The starting design is a 69-residue helical minibinder set against a metallopeptidase from Micrococcales. The binding outcomes described here, like the structures, come from computational prediction rather than measurement.

Target sequence: MGFGALEHYVQTTRLTLTEVVAEEQNSDYESGCAKLEGTWWRVRTARITPTKPGAFVAVWGRTPEGVTAPFSEGDDCAGLLVFVSDEDHLGAFRFPTADLATLGIYSSQRSAGKRGFRLYPPWSTSLNPQATRTQRKQTPFFEHLG

Starting binder: DKEFERLLAQAVKESADKEIEKSIKNATPEQMEKLRRDFERKVEGKPLSKKRKVDILLDLVLPFYDENN

Structure prediction before any mutation:
């Protein structure tokens, strides 16, 4: 199953999922777009990495010219839905597109954007001050799933 | 492996990020070998295009930089 985290999410939230389109880029992150309650969302599953707390996710695409780029504030999807888990926890970040631009993840007049970023779910502890600040900015978008 | 080195250089170029470029340039032999092994594991036995291999490497380079900085 190429979208196991998304499937669990819709089962838990009881949202209606009508279509899933896999993306070629960022394939290690279960990358795609999903139509949830009639609205399109980019979806990813973040990966735990061995040397830092939290999880990492790639969020880049290719322009028609074939060059990689961060996504922009003008993206047609409503936002980005990122699933995160560890041994005992499961959750999701639901970021509206405008908030991704404010966070500097999607490109805008204020930021070039990022091709990937680190997520700190509320269950991540022992964070340094920078990671703690990042966690605080991300937490409003977070939803526990288990 | 000359193919790995060419693909890695292309992925770093496409990242368009000087900090990623510097991190790869300054990678220890152990870090570079891990990156190579991770890449080989992902492409082993698969009929992947050069473009697809570069995509895979870019996705490996991003967390590599984040992990080491």
């Amino acid at each position: 199953m190429g979208f196991g985290a998304l499937e669990h999410y819709v089962q838990t939230t009881r949202l209606t999922l009508t279509e899933v389109v896999a993306e070629e880029q960022n394939s290690d992150y279960e990358s795609g777009c999903a139509k949830l309650e009639g609205t399109w969302w980019r979806v990813r599953t973040a990966r735990i990495t061995p040397t830092k707390p939290g999880a990492f996710v790639a969020v880049w695409g290719r322009t028609p010219e074939g060059v990689t780029a961060p996504f922009s504030e003008g993206d047609d999807c409503a936002g980005l839905l990122v699933f995160v888990s560890d041994e005992d926890h499961l959750g999701a970040f639901r970021f509206p597109t405008a908030d991704l631009a404010t966070l500097g993840i999607y490109s805008s007049q204020r930021s070039a954007g990022k091709r990937g970023f680190r997520l700190y779910p509320p269950w991540s502890t022992s964070l340094n001050p920078q990671a703690t600040r990042t966690q605080r900015k991300q937490t409003p978008f977070f939803e526990h799933l288990g | 492996d000359k193919e790995f080195e060419r693909l890695l250089a292309q992925a770093v170029k496409e990242s368009a990020d000087k900090e990623i470029e510097k991190s790869i340039k300054n990678a220890t032999p152990e870090q570079m070998e891990k990156l190579r092994r991770d890449f080989e594991r992902k492409v082993e036995g698969k009929p992947l295009s050069k473009k697809r291999k570069v995509d895979i490497l870019l996705d490996l380079v991003l967390p590599f930089y984040d992990e080491n900085n």

The binder's fourth helix lies across the target's strand residues Phe56, Trp60, Arg62 and Thr68. Binder Leu58, Leu62 and Pro63 supply nonpolar contact, while Asp55, Asp66 and Glu67 pair with target arginines. From other helices, binder Glu14 and Lys42 form salt bridges with target Arg62 and Asp28, respectively. Each step mutates the parent sequence, the best binder so far.

## Step 1: K51Q/R52Q/D55Y/P63F

Binder Lys51 sits near the like-charged target Arg62, and binder Arg52 hydrogen-bonds to target Ser27. The binder's Asp55 touches target Trp60 and pairs with Arg62, while its Pro63 meets target Phe56.

Predicted affinity increases, making this the parent sequence. Both glutamines are largely disengaged. Tyr55 lies against target Trp60, Arg62 and Thr68, and Phe63 spreads over target Arg47, Thr49 and Phe56. Less repulsion, broader packing and a helix freed of proline could each contribute.

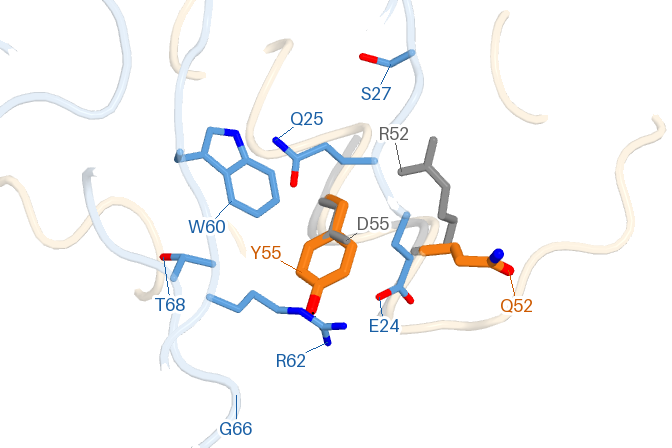
D55Y and R52Q near target Glu24, Ser27, Trp60 and Arg62, with old side chains gray, new ones orange and target residues blue. The close-ups each come from a single predicted structure, whose polar contacts are dashed; the discussion ignores those that don't recur across predictions.

## Step 2: E14N/K42D/Y55H/N69W

Binder Glu14 contacts target Thr68 and Arg115, and binder Lys42 pairs with target Asp28. The binder's Tyr55 covers target Trp60, Arg62 and Thr68, while its Asn69 grazes target Lys52.

The variant ranks far lower and cannot be placed reliably on the target. Putting Asp42 near target Asp28 might turn attraction into repulsion, but any of the mutations could be responsible.

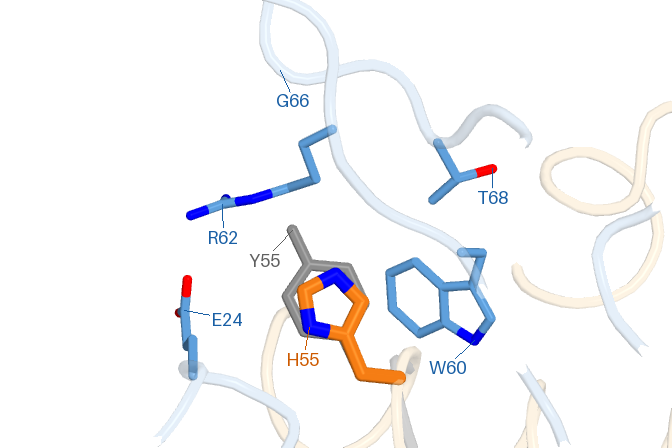
Y55H, overlaid on the parent's pose, near target Trp60, Arg62 and Thr68.

## Step 3: L58D

Binder Leu58 rests against target Trp60 and Thr68.

Predicted affinity decreases sharply. Asp58 keeps both neighbors and even gains a salt bridge to target Arg62. The likely cost is stripping water from a carboxylate beside an aromatic ring, which the new ion pair apparently cannot repay.

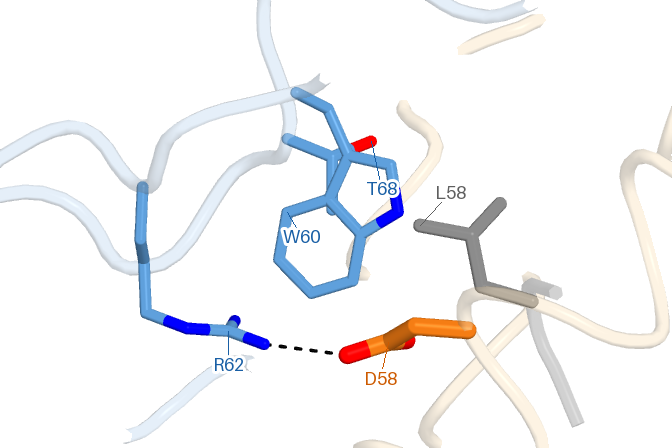
L58D beside target Trp60, Arg62 and Thr68.

## Step 4: Q52H

Binder Gln52 only brushes target Glu24.

The variant scores level with the parent sequence, which stays. His52 adds a hydrogen bond to that glutamate, but at the interface's edge such a bond probably just replaces one with water.

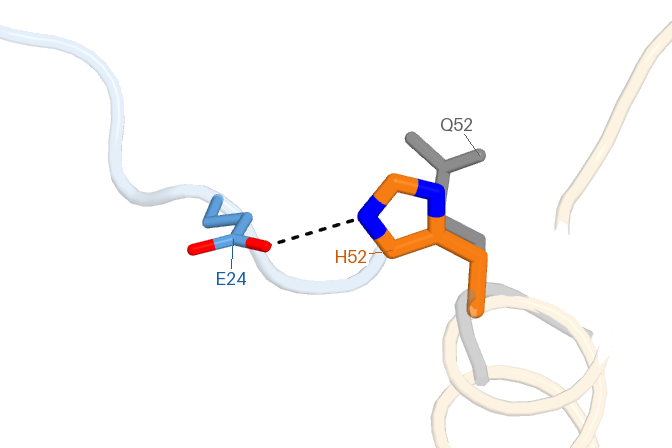
Q52H beside target Glu24.

## Step 5: D59S/L62F/E67D/N69D

Binder Asp59 hydrogen-bonds to target Ser27 and Trp60 and touches Tyr29. The binder's Leu62 nestles against target Phe56 and Arg115, its Glu67 meets target Thr51, and its Asn69 skims target Lys52.

This combination scores far below the parent sequence, with no dependable binding arrangement. Serine may be too short for aspartate's bonds, or phenylalanine too bulky for leucine's place, but the effects cannot be separated.

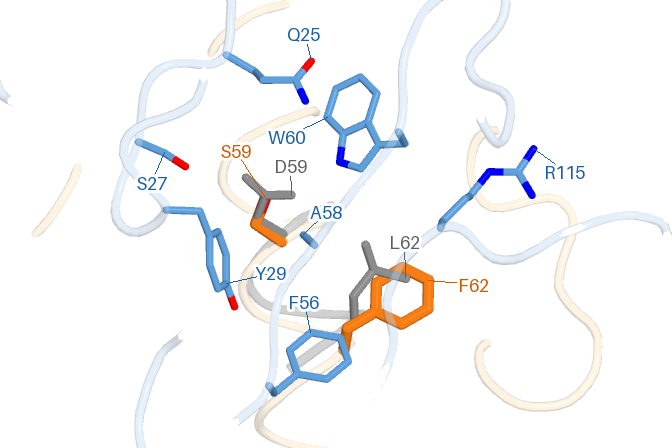
L62F and D59S, overlaid on the parent's pose, near target Tyr29, Phe56, Trp60 and Arg115.

## Step 6: L62D

Binder Leu62, lying against target Phe56 and Arg115, now changes alone.

Predicted affinity decreases steeply, and the model finds no convincing placement. Although an arginine is nearby, this site seems to need nonpolar contact with the target's phenylalanine ring, which aspartate cannot supply.

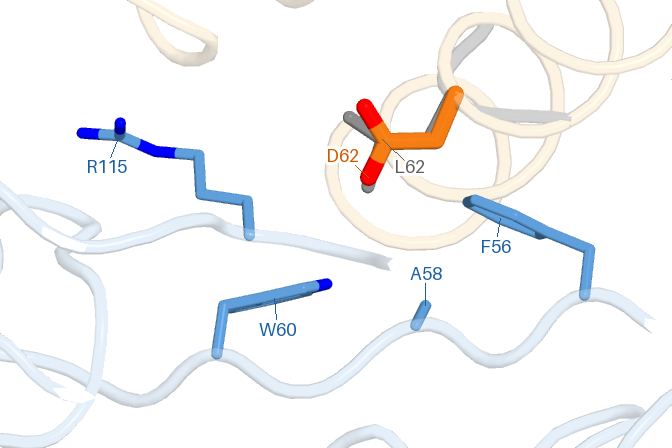
L62D, overlaid on the parent's pose, near target Phe56 and Arg115.

## Step 7: A16G

Binder Ala16, in a loop, makes glancing contact with target Arg115.

The variant ranks higher and becomes the parent sequence. Gly16 is just as peripheral, so local contacts do not explain the gain. Elsewhere, binder Asp59 gains hydrogen bonds to target Asn26, and binder Lys42 settles against target Asp28. Glycine's backbone freedom may let the binder seat itself better.

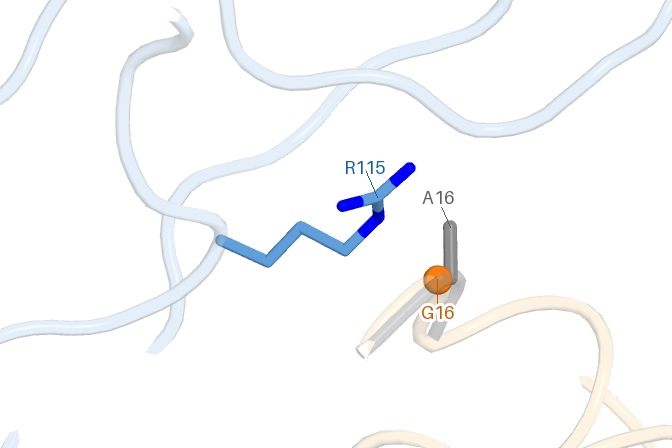
A16G beside target Arg115.

## Step 8: Y55D/F64W/D66A

Binder Tyr55 touches target Glu24, Gln25, Trp60 and Arg62, while binder Phe64 has no lasting target contact. The binder's Asp66 meets target Phe56 and Lys52 and pairs with Arg118.

Predicted affinity increases, and all three mutations carry forward. The restored Asp55 hydrogen-bonds to target Gln25 and pairs with Arg62, as binder Glu14 also does again. Trp64 remains disengaged. Ala66 keeps contact with target Phe56 and bonds through its backbone to Arg118. Charge pairing at binder position 55 and charge removal at 66 may both help, though neither is isolated.

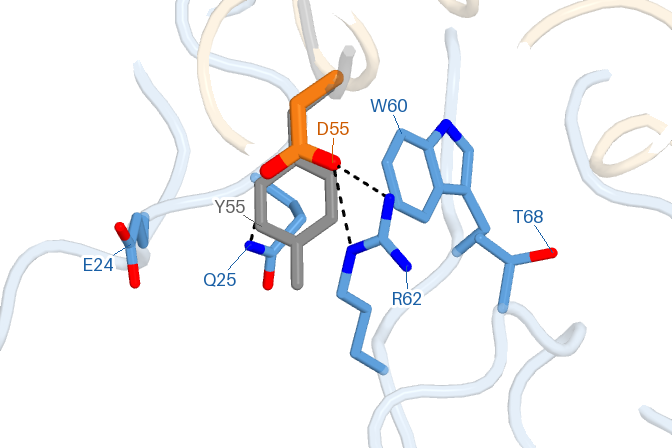
Y55D among target Glu24, Gln25, Trp60 and Arg62.

## Step 9: D55Y/D59N/F63Q/A66Y

Binder Asp55 engages target Gln25, Trp60 and Arg62, and binder Asp59 engages target Asn26, Tyr29 and Trp60. The binder's Phe63 covers target Arg47, Ile48, Thr49 and Phe56, the last also touched by binder Ala66.

The result ranks lower. Tyr66 reaches target Gly116 and Phe117, and Asn59 still hydrogen-bonds, but Gln63 retains only target Phe56. Binder positions 14 and 55 lose their salt bridges to target Arg62. These losses plausibly outweigh the additions.

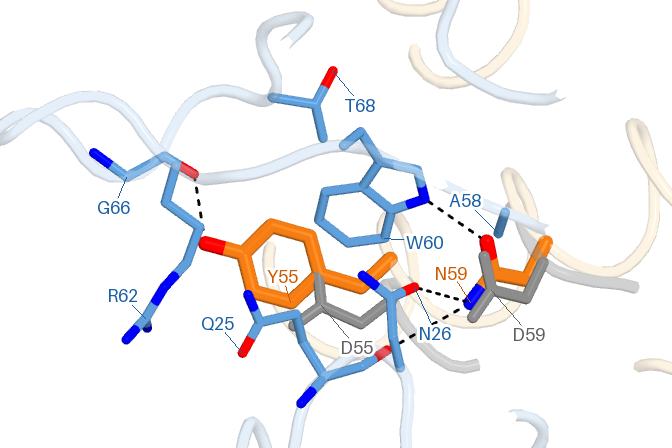
D59N and D55Y near target Gln25, Asn26, Trp60 and Arg62.

## Step 10: E14D/I56V/D59A/E67A

Binder Glu14 contacts target Arg62, Thr68 and Arg115, while binder Ile56 has no regular partner. The binder's Asp59 bonds to target Asn26 and Trp60, and its Glu67 touches target Thr49 and bonds to Thr51.

A large decrease in predicted affinity follows. Asp14 preserves the glutamate's contacts and Val56 stays uninvolved. Ala59 disengages entirely, while Ala67 keeps only a backbone bond to target Thr51. These two truncations are the likeliest causes.

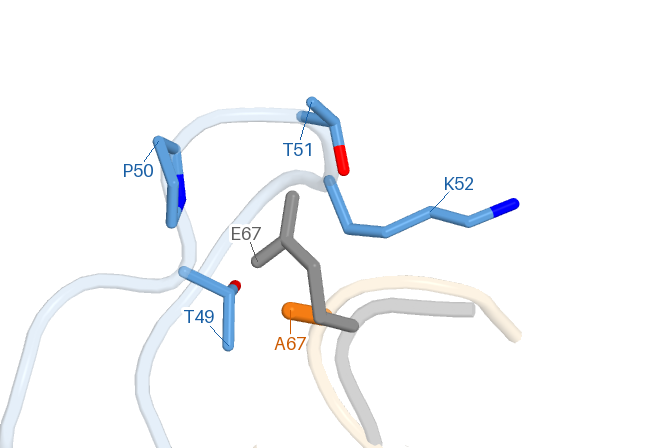
E67A beside target Thr49, Pro50, Thr51 and Lys52.

## Step 11: E67I

Binder Glu67 lies along target Thr49 and Thr51, hydrogen-bonding to the latter.

Predicted affinity is essentially unchanged, and the parent sequence stays. Ile67 touches target Thr49 but gives up the bonds to Thr51. They therefore seem dispensable, or replaceable by nonpolar contact, which shifts suspicion in step 10 toward D59A.

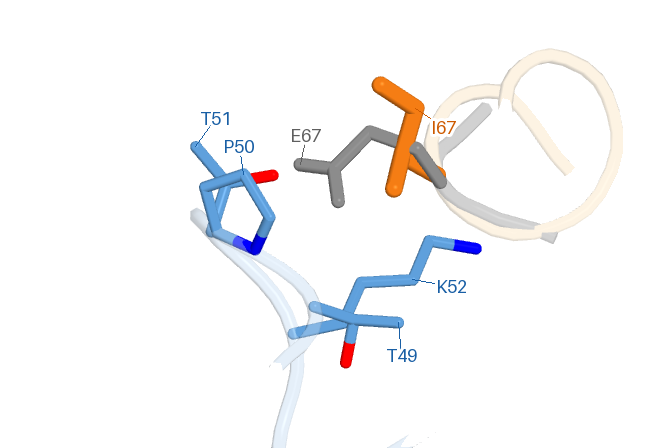
E67I beside target Thr49 and Thr51.

## Step 12: Q52N

Binder Gln52 is still only marginally in contact with target Glu24.

The variant ranks about the same and is not kept. Asn52 hydrogen-bonds to the glutamate, as histidine does in step 4, again suggesting that this bond is worth little.

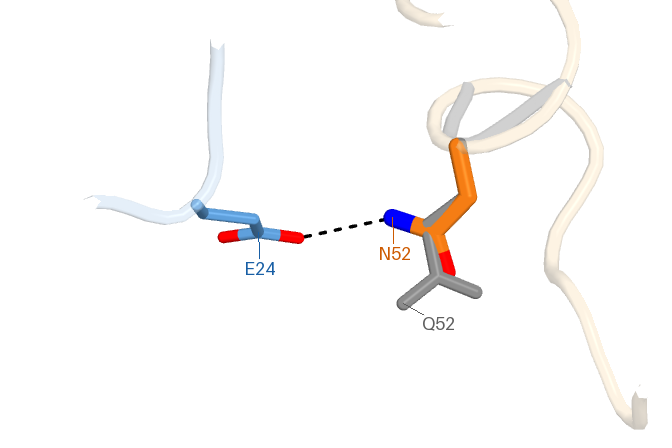
Q52N beside target Glu24.

## Step 13: V54M/F63N/E67V

Binder Val54 grazes target Arg62. The binder's Phe63 spans target Arg47, Ile48, Thr49 and Phe56, and its Glu67 meets target Thr49 and Thr51.

This variant scores below the parent sequence. Met54 remains marginal and Val67 still reaches both threonines, but Asn63 merely brushes target Tyr29 and Phe56. Since binder position 67 tolerates isoleucine, losing the broad aromatic contact is the likelier explanation.

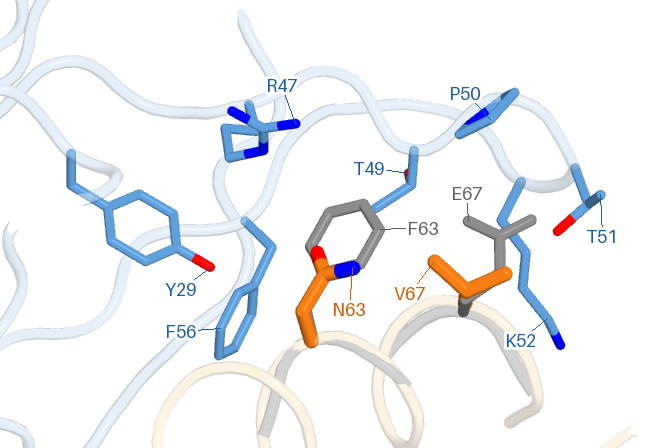
E67V and F63N near target Arg47, Thr49, Thr51 and Phe56.

## Step 14: D55L/L62M/A66K

Binder Asp55 pairs with target Arg62 and touches Gln25 and Trp60. The binder's Leu62 and Ala66 share target Phe56 and meet target Arg115 and Arg118, respectively.

Predicted affinity decreases greatly. Met62 keeps leucine's partners, but target Arg62 loses its salt bridges to binder positions 14 and 55. Lys66 brings a positive charge against target Arg118. Lost attraction and added repulsion may combine here.

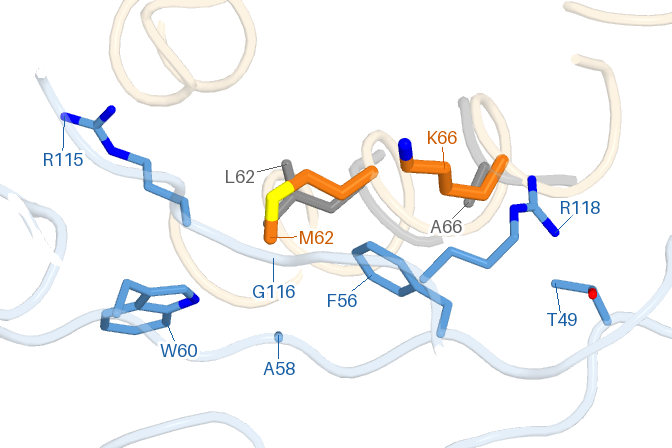
L62M and A66K near target Phe56, Arg115 and Arg118.

## Step 15: D55S/D59E/F63L/E67I

Binder Asp55 bonds to target Gln25 and Arg62, and binder Asp59 to target Asn26 and Trp60. The binder's Phe63 covers target Arg47 through Thr49 plus Phe56, while its Glu67 meets target Thr49 and Thr51.

The combination ranks lower. Ser55 offers target Arg62 a hydrogen bond instead of a salt bridge, and Glu59 keeps target Trp60 but loses Asn26. Leu63 touches only target Phe56, and Ile67 shifts to target Pro50. Because E67I alone is neutral, the other mutations probably share the cost.

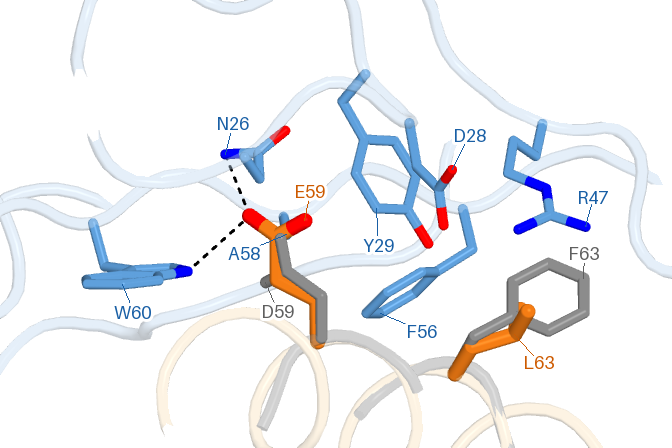
D59E and F63L near target Asn26, Tyr29, Phe56 and Trp60.

## Step 16: D55K

Binder Asp55 leans on target Trp60, hydrogen-bonds to Gln25 and pairs with Arg62.

The variant scores far below the parent sequence. Lys55 touches target Trp60, Arg62 and Thr68 and bonds to the Gly66 backbone, while binder Glu14 loses its salt bridge to target Arg62. Neutral tyrosine is workable here in earlier parents, so positive charge beside the arginine is the likely problem.

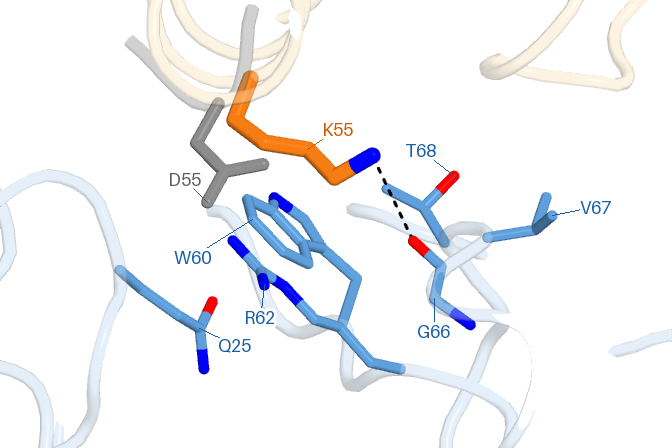
D55K among target Gln25, Trp60, Arg62 and Gly66.

## What the predictions favor

The best design comes from step 8 and carries A16G/K51Q/R52Q/P63F/F64W/D66A. It ranks far higher than the start, with a confidently modelled interface.

Final binder: DKEFERLLAQAVKESGDKEIEKSIKNATPEQMEKLRRDFERKVEGKPLSKQQKVDILLDLVLFWYAENN

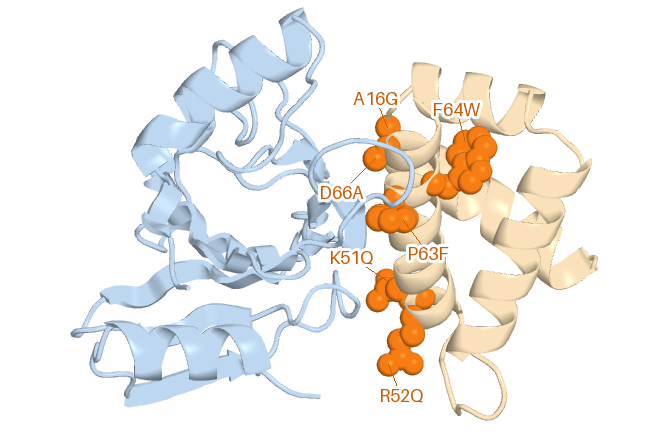
The final complex, target pale blue and binder pale orange, with side chains that differ from the start as orange spheres.

The predictions favor a nonpolar center on the binder's fourth helix: Leu58 against target Trp60, and Leu62 against target Phe56 and Arg115. A large aromatic at binder position 63 and a small neutral residue at 66 also appear to suit the area around target Phe56, though both are tested only in combinations.

Around this center, they favor binder Asp55 and Glu14 facing target Arg62, and, on less direct evidence, binder Asp59 bonding to target Asn26 and Trp60. Binder Lys42 complements target Asp28, and glycine is preferred to alanine at binder position 16. Binder positions 52 and 67 are forgiving, so polar contacts there bring little predicted benefit.

The clearest things to avoid are aspartate in place of binder Leu58 or Leu62, and lysine at binder position 55. Lysine at 66 and smaller side chains at 59 or 63 are also suspect. On this target, the predictions reward charges that complement the arginines while leaving the nonpolar center intact.